Biochemist: The target is a thioredoxin domain-containing protein from Pseudonocardiaceae: MVPVRVTTKGFAAFGTSADILFIEFDDSRSPVTAAFFRAARRHPEVVFGTVDITAEPELGRAFGISTVPTLMIVRERIVLYTCPVVPTEPLLEELIAKVRTVDMEAARRRLASRPAVAGKGVA

The starting binder is a nanobody: QVQLVESGGGSVQAGGSLRLSCAASGNTNILHAMGWFRQAPGKEREGVAALRTGDGRTYYADSVKGRFTVSLDNAKNTVYLQMNSLKPEDTALYYCAAELFSVDGQYFDDKTYDYWGQGTQVTVSA

The predicted pose of the binder on its target:
């Protein structure tokens, strides 16, 4: 119902807790957006998490987060979206609808065909 | 939302040139890539050229390398396809498409593109 606060220690369990994960990265000086909480209430099939990169600097570094807020979307353990953006309800609704339509077989094939550069999967 | 509007299609004799435009509007700063696809009569839709918006890297199908150039004008949020040395086999309906999700790889799988224009016809006569 409400977003889960995610720590470095708890990230592995969070990463496997649902098919679709929405993550808002913030710092200790920026509150989590109200739109993020409202989207979590409307979409119980999606797990929403928050990361404070000041408290969890290893997570910020692992995902290359330098600007907050940043929104990240994971589906089937593949990072599909990472963008420094302030989440709004219209944006979150569009992203939730679109992420469900992604052909994950095509996404996995595309990832497998990459030149030798590290992937952005959730481990 | 993102809307894509293509223009610049038309008829040309073999060996000619055309420049297609794709004007993007809406929340375009969230896009990972933009690309051109085409569908000839009786054939499946195929990728032609693509551009990553973050660093400008370009990708081309083997059939168009050296003849087509994709480019981006950030100020106008417009992607162009310059098509030179056109051949009758380039005749197709050309679609602009944009990709929201940032799965790196080859950029010619239309199933990973989230926004589509309605298409513009290119006809190349012998």
């Amino acid at each position: 119902m409400v977003p889960v606060r995610v720590t470095t220690k708890g990230f592995a369990a969070f990463g496997t807790s649902a098919d679709i994960l929405f993550i808002e990265f913030d710092d200790s000086r920026s509150p989590v957006t109200a739109a993020f909480f409202r989207a979590a209430r409307r979409h119980p099939e999606v797990v929403f998490g928050t990361v404070d990169i000041t408290a969890e600097p290893e997570l910020g570094r692992a995902f290359g987060i330098s600007t907050v807020p940043t929104l990240m979307i994971v589906r089937e353990r593949i990072v599909l979206y990472t963008c420094p953006v302030v989440p709004t309800e219209p944006l979150l609704e569009e992203l939730i609808a679109k992420v469900r339509t992604v052909d994950m077989e095509a996404a996995r094939r595309r990832l497998a065909s990459r030149p030798a550069v590290a992937g952005k999967g959730v481990a | 939302q993102v809307q894509l509007v293509e223009s610049g299609g038309g008829s040309v004799q073999a060996g000619g040139s055309l420049r297609l435009s794709c004007a993007a509007s809406g929340n375009t700063n969230i896009l990972h890539a933009m690309g051109w696809f085409r569908q000839a009569p009786g054939k499946e839709r195929e990728g032609v050229a693509a551009l990553r918006t973050g660093d400008g890297r370009t990708y081309y199908a083997d059939s168009v390398k050296g003849r087509f150039t994709v480019s981006l004008d950030n100020a106008k949020n417009t992607v162009y396809l310059q098509m030179n040395s056109l051949k009758p086999e380039d005749t197709a309906l050309y679609y602009c498409a944009a990709e929201l999700f940032s799965v790196d790889g080859q950029y010619f799988d239309d199933k990973t593109y989230d926004y589509w224009g309605q298409g513009t016809q290119v006809t190349v006569s012998a």

Where do they meet?

Structural biologist: On a largely hydrophobic patch formed by the target's strand residues L80, Y81 and C83 and helix residues L95 and V99, with charged E94, K98 and R110 alongside. The binder mainly uses CDR3, while CDR1 reaches the strand. Numbering is sequential along each chain, without an antibody scheme. All structures and changes in binding here are computed, not measured.

Biochemist: Does the N29R variant weaken or strengthen association with the target?

Structural biologist: It is predicted to strengthen it. In CDR1, N29 has no stable contact, and R29 only grazes target C83, which hardly explains the gain. This variant becomes the template, the best design so far, on which further mutations are made.

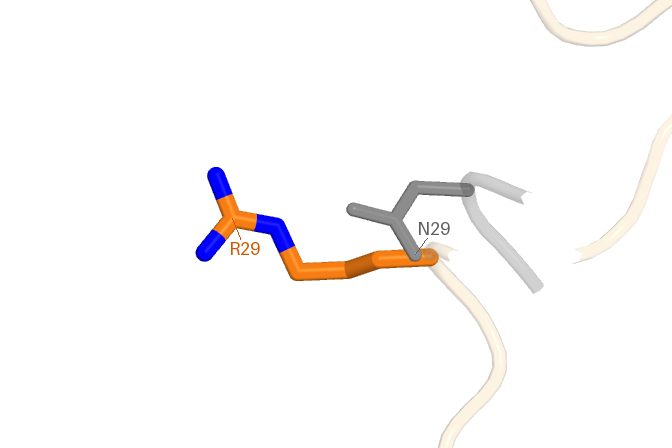
N29R, with no target residue near enough to draw; close-ups show old side chains in gray, new ones in orange and target residues in blue. Throughout, dashed lines are the polar contacts of just the one model drawn; a bond that most other predictions lack is treated as absent in the text.

Biochemist: Does L100R with S102D leave affinity intact?

Structural biologist: No, predicted affinity drops sharply. In the template's CDR3, L100 rests against target L95 and K98, and S102 forms a backbone-to-backbone hydrogen bond with target L80. The variant cannot be placed reliably. Charges may suit this greasy patch poorly, but neither mutation can be singled out.

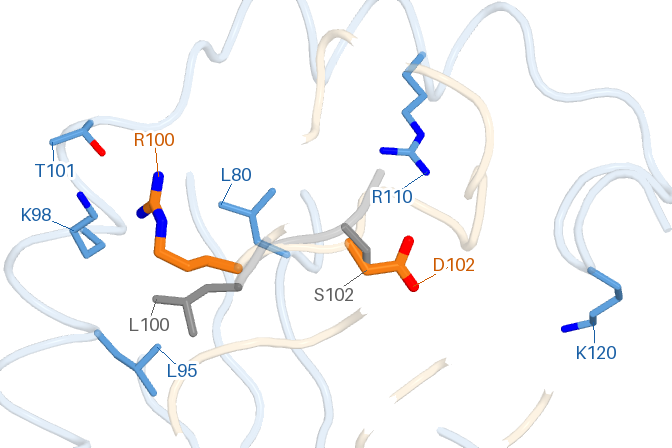
L100R and S102D, with target L80, L95, K98 and R110.

Biochemist: Would you classify D109N as affinity-enhancing, affinity-reducing or neutral?

Structural biologist: Strongly affinity-enhancing, as modelled. This CDR3 position gives up a salt bridge to target R110, and N109 finds no lasting partner. The binder shifts: its Q1 meets target L91, and its I30 gains a backbone hydrogen bond to target Y81. Meanwhile binder S102 loses its bond to target L80, and binder R52 approaches the like-charged target R110. The new placement may outweigh those costs. D109N joins the template.

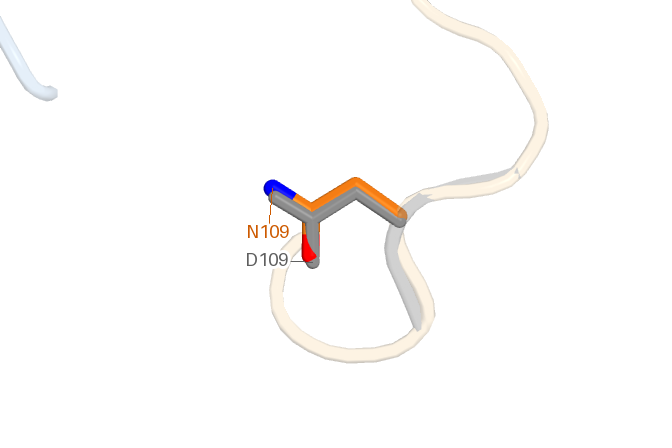
D109N, with the old binder laid onto the new pose and no target residue near enough to draw.

Biochemist: Does I30W make the binder stickier?

Structural biologist: No, it is predicted to be far less sticky. Besides its backbone bond to target Y81, I30 in CDR1 leans on target L91. With tryptophan, no dependable binding arrangement emerges, perhaps because the large ring fits poorly there.

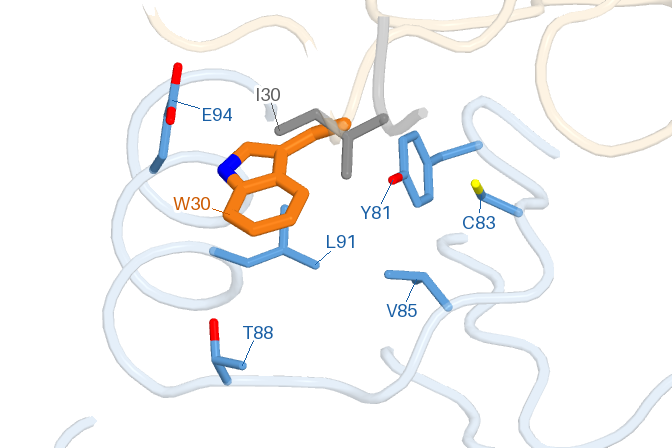
I30W, with target Y81, C83, V85 and L91.

Biochemist: I need a binder at least as good as the template. Does F101N with D104W clear that bar?

Structural biologist: No, its predicted binding falls far short. In CDR3, F101 nestles among target L80, Y81, L95, K98, V99 and V102, whereas D104 just brushes target A106 and R110. The variant's placement is uncertain. Putting a small polar group in that hydrophobic pocket is a plausible cause, though D104W may contribute.

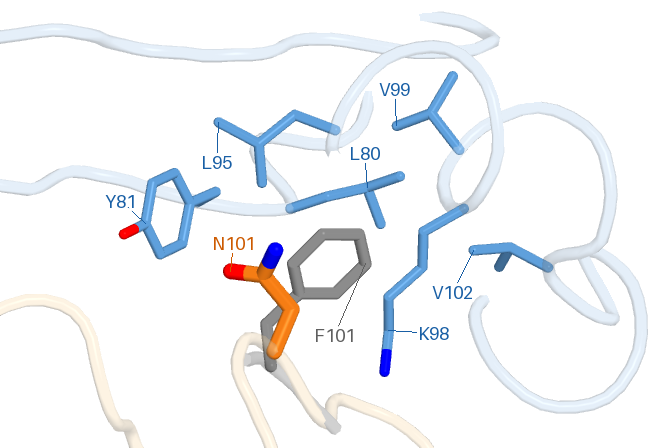
F101N laid onto the earlier pose, with target L80, Y81, L95 and K98.

Biochemist: Does R29H with D114T weaken or strengthen association?

Structural biologist: It weakens it greatly in the prediction. The template's R29 now donates a hydrogen bond to the backbone of target P84, and D114 in CDR3 forms a salt bridge with target K98. Histidine has less reach and threonine no charge, so both links could suffer, but there is no trustworthy structure to tell us.

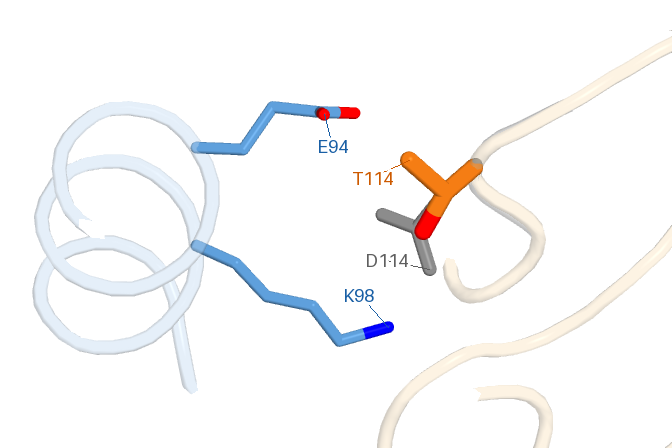
D114T laid onto the earlier pose, with target E94 and K98.

Biochemist: Is affinity intact after R29N with F101Q?

Structural biologist: No, computed affinity drops steeply. This variant undoes the earlier CDR1 mutation and puts a polar amide where the binder's ring sat between target L80, Y81 and L95. It has no convincing placement, and either mutation could be responsible.

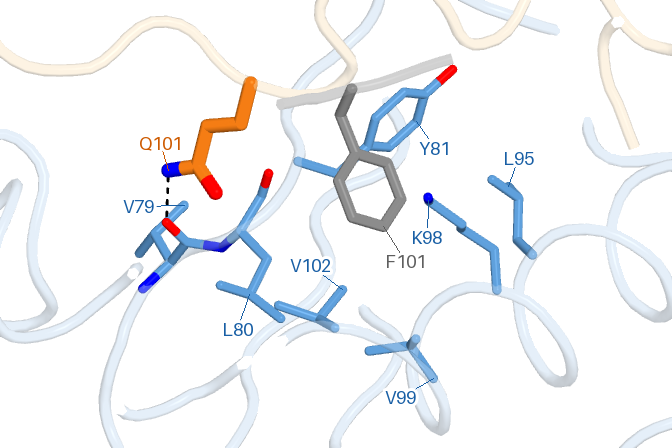
F101Q, with target L80, Y81, L95 and K98.

Biochemist: How would you classify H32R with Q106G: enhancing, reducing or neutral?

Structural biologist: Affinity-enhancing, by prediction. In CDR1, H32 has no persistent contact, while R32 lies against target Y81 and C83 and hydrogen-bonds to the backbone of target T82. Arginine's length and polar tip suit such a strand. Binder position 106 in CDR3 has no regular partner before or after, and binder V103 loses contact with target L80. Glycine could still alter the loop, so the credit belongs to the pair, and both enter the template.

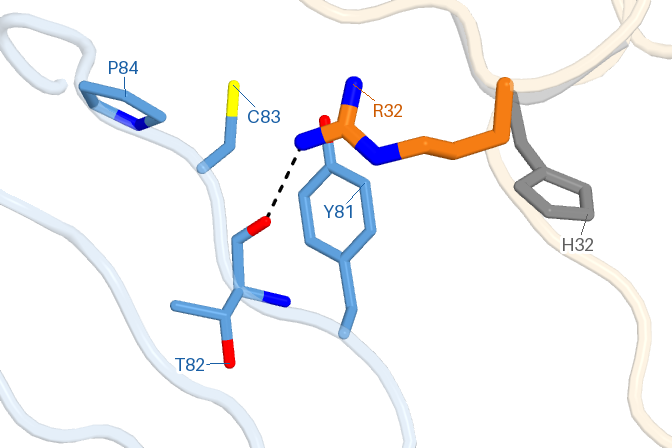
H32R, with target Y81, T82, C83 and P84.

Biochemist: Is the binder stickier with G54R?

Structural biologist: No, it is expected to be about equally sticky. Neither residue at this CDR2 position engages the target steadily. Binder R32 loses its contacts with target Y81 and T82, which cautions against treating those as essential. The template keeps G54.

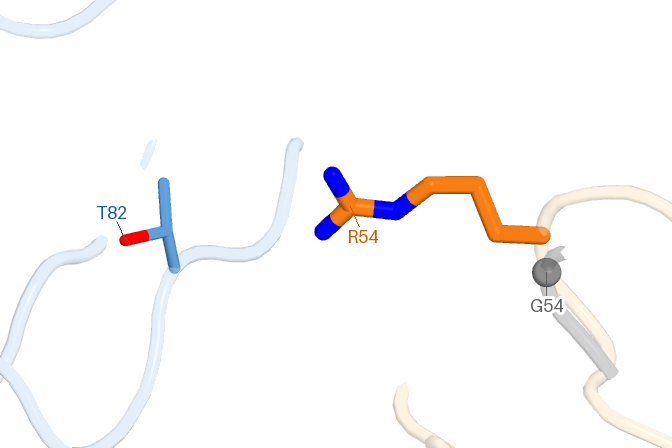
G54R, with target T82.

Biochemist: Is G105A at least as good as the template?

Structural biologist: Yes, it roughly matches it in predicted binding. Glycine and alanine at this CDR3 position both skim target R110, so there seems to be room for a methyl group. Binder V103 picks up target V122 without evident benefit, and the mutation is not carried forward.

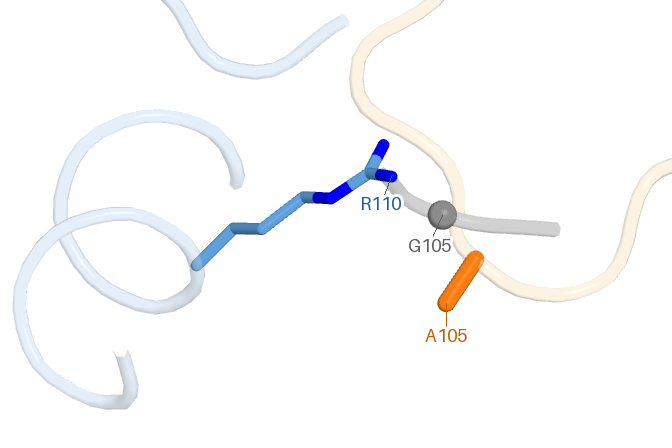
G105A, with target R110.

Biochemist: Does F101L weaken or strengthen association?

Structural biologist: It is predicted to weaken it severely. The template's F101 contacts target L80, Y81, L95, K98 and V102, with a backbone hydrogen bond to that lysine. The leucine variant has no reliable docking. Since this mutation comes alone, it suggests that being hydrophobic is not enough, and that the ring's size or flat shape matters.

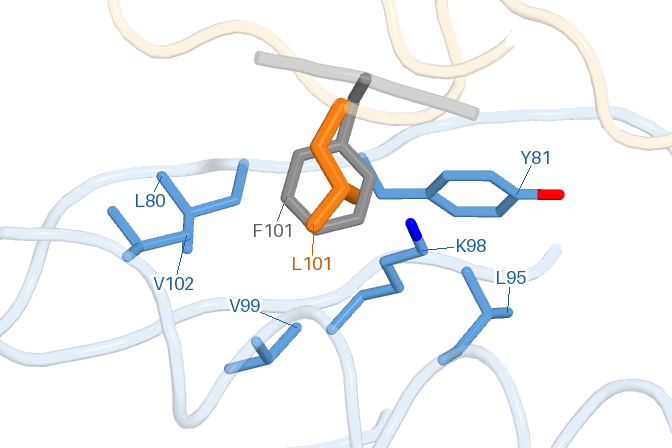
F101L, with target L80, Y81, L95, K98 and V102.

Biochemist: Does I30V with L100K preserve affinity?

Structural biologist: No, modelled affinity falls a long way. Valine shortens the side chain facing target L91, while lysine brings positive charge toward target L95 and K98. Looser packing and repulsion are both possible, but the complex is too uncertain to separate them.

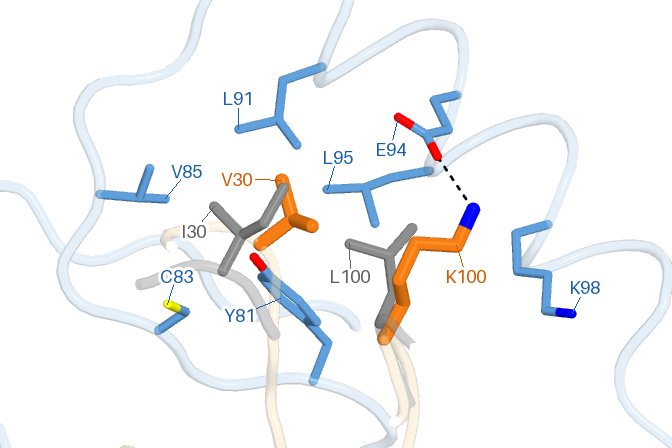
I30V and L100K, with target Y81, L91, L95 and K98.

Biochemist: Is L100A enhancing, reducing or neutral?

Structural biologist: Strongly affinity-reducing in the prediction. Alanine loses leucine's packing against target L95 and K98 and merely grazes target Y81. The binder shifts, and its I30, S102 and V103 gain contacts with target L95, L80 and R110, respectively. However, its Q1 leaves target L91, and CDR1 loses its hydrogen bonds to target Y81 and T82. Leucine's bulk apparently helps seat the whole binder.

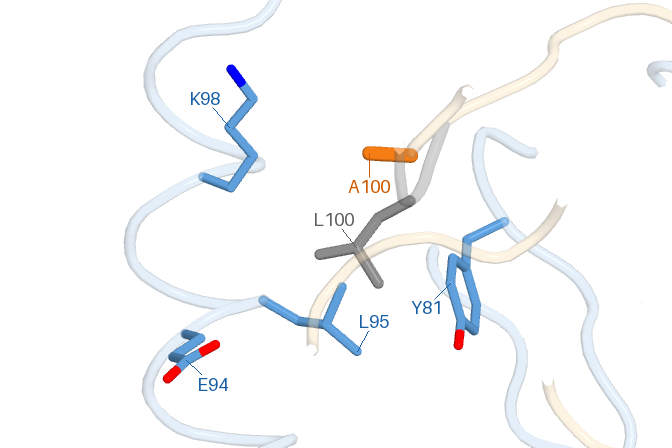
L100A, with target Y81, E94, L95 and K98.

Biochemist: Does I30Y with F101M make it stickier?

Structural biologist: No, much less sticky, as computed. Yet Y30 keeps isoleucine's contacts, and M101 occupies the phenylalanine's pocket, adding target V99 but losing the backbone bond to target K98. Binder Q1 also loses target L91, and binder R32 loses target Y81 and T82. Similar neighbours may conceal a poorer fit, from either mutation.

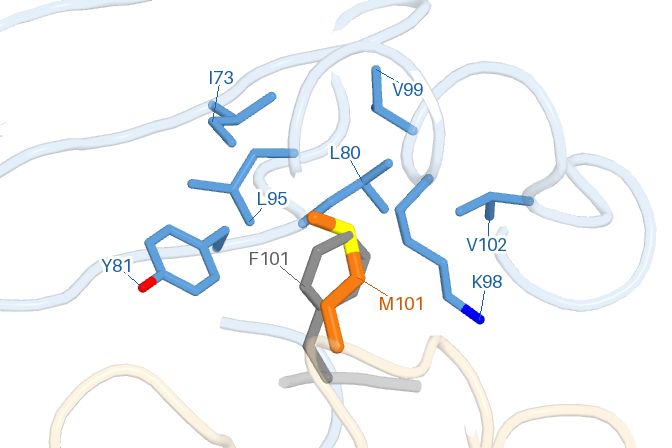
F101M, with target L80, Y81, L95, K98 and V99.

Biochemist: Does V103I meet the bar set by the template?

Structural biologist: No, its predicted binding falls short. V103 in CDR3 sits against target V102 and A107. Isoleucine keeps both and adds target L80, while binder L100 gains target E94. These extra contacts do not explain the decline, and valine stays.

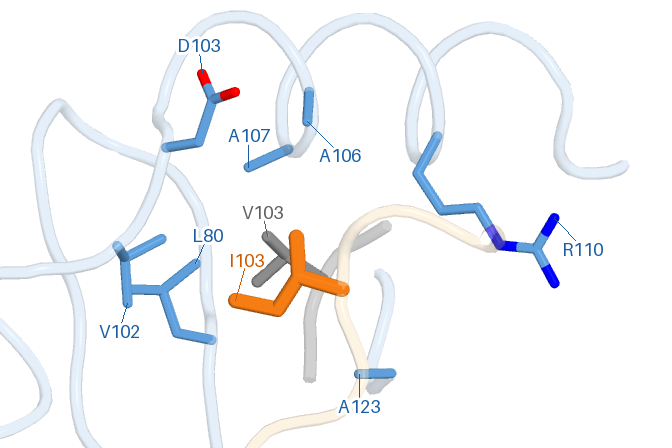
V103I, with target L80, V102 and A107.

Biochemist: Which design comes out best overall?

Structural biologist: The one carrying N29R, H32R, Q106G and D109N. Its interface is modelled with confidence, and its predicted binding is far better than at the start: QVQLVESGGGSVQAGGSLRLSCAASGNTRILRAMGWFRQAPGKEREGVAALRTGDGRTYYADSVKGRFTVSLDNAKNTVYLQMNSLKPEDTALYYCAAELFSVDGGYFNDKTYDYWGQGTQVTVSA

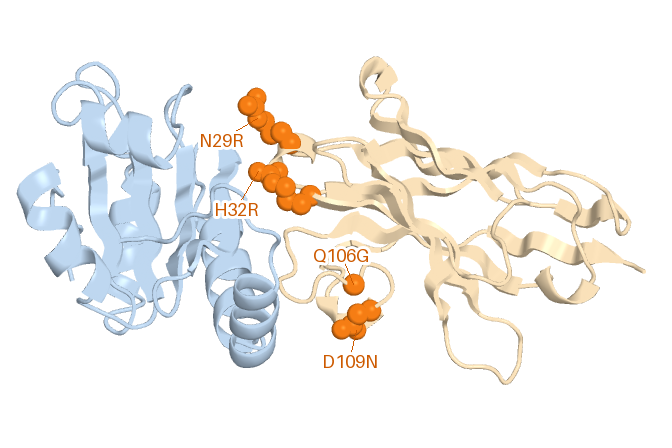
The final complex, with the target pale blue, the binder pale orange and side chains that differ from the start as orange spheres.

Biochemist: So what does this target want from a binder?

Structural biologist: The predictions favor a hydrophobic CDR3 core: phenylalanine at 101 among target L80, Y81 and L95, leucine at 100 against target L95 and K98, and valine over isoleucine at 103. At the rim, the best design pairs an acidic D114 with target K98 and hydrogen-bonds Y115 to target E94, though neither is tested alone.

In CDR1, they favor isoleucine at 30 against target L91 and arginine at 29 reaching the target's backbone, as does arginine at 32, which is favored together with glycine at 106. They also prefer neutral asparagine to aspartate at binder 109, even at the cost of a salt bridge.

They argue against replacing the binder's ring at 101, shrinking 100 or putting tryptophan at 30. Positive charge at 100 also looks worth avoiding, although that evidence comes only from paired mutations.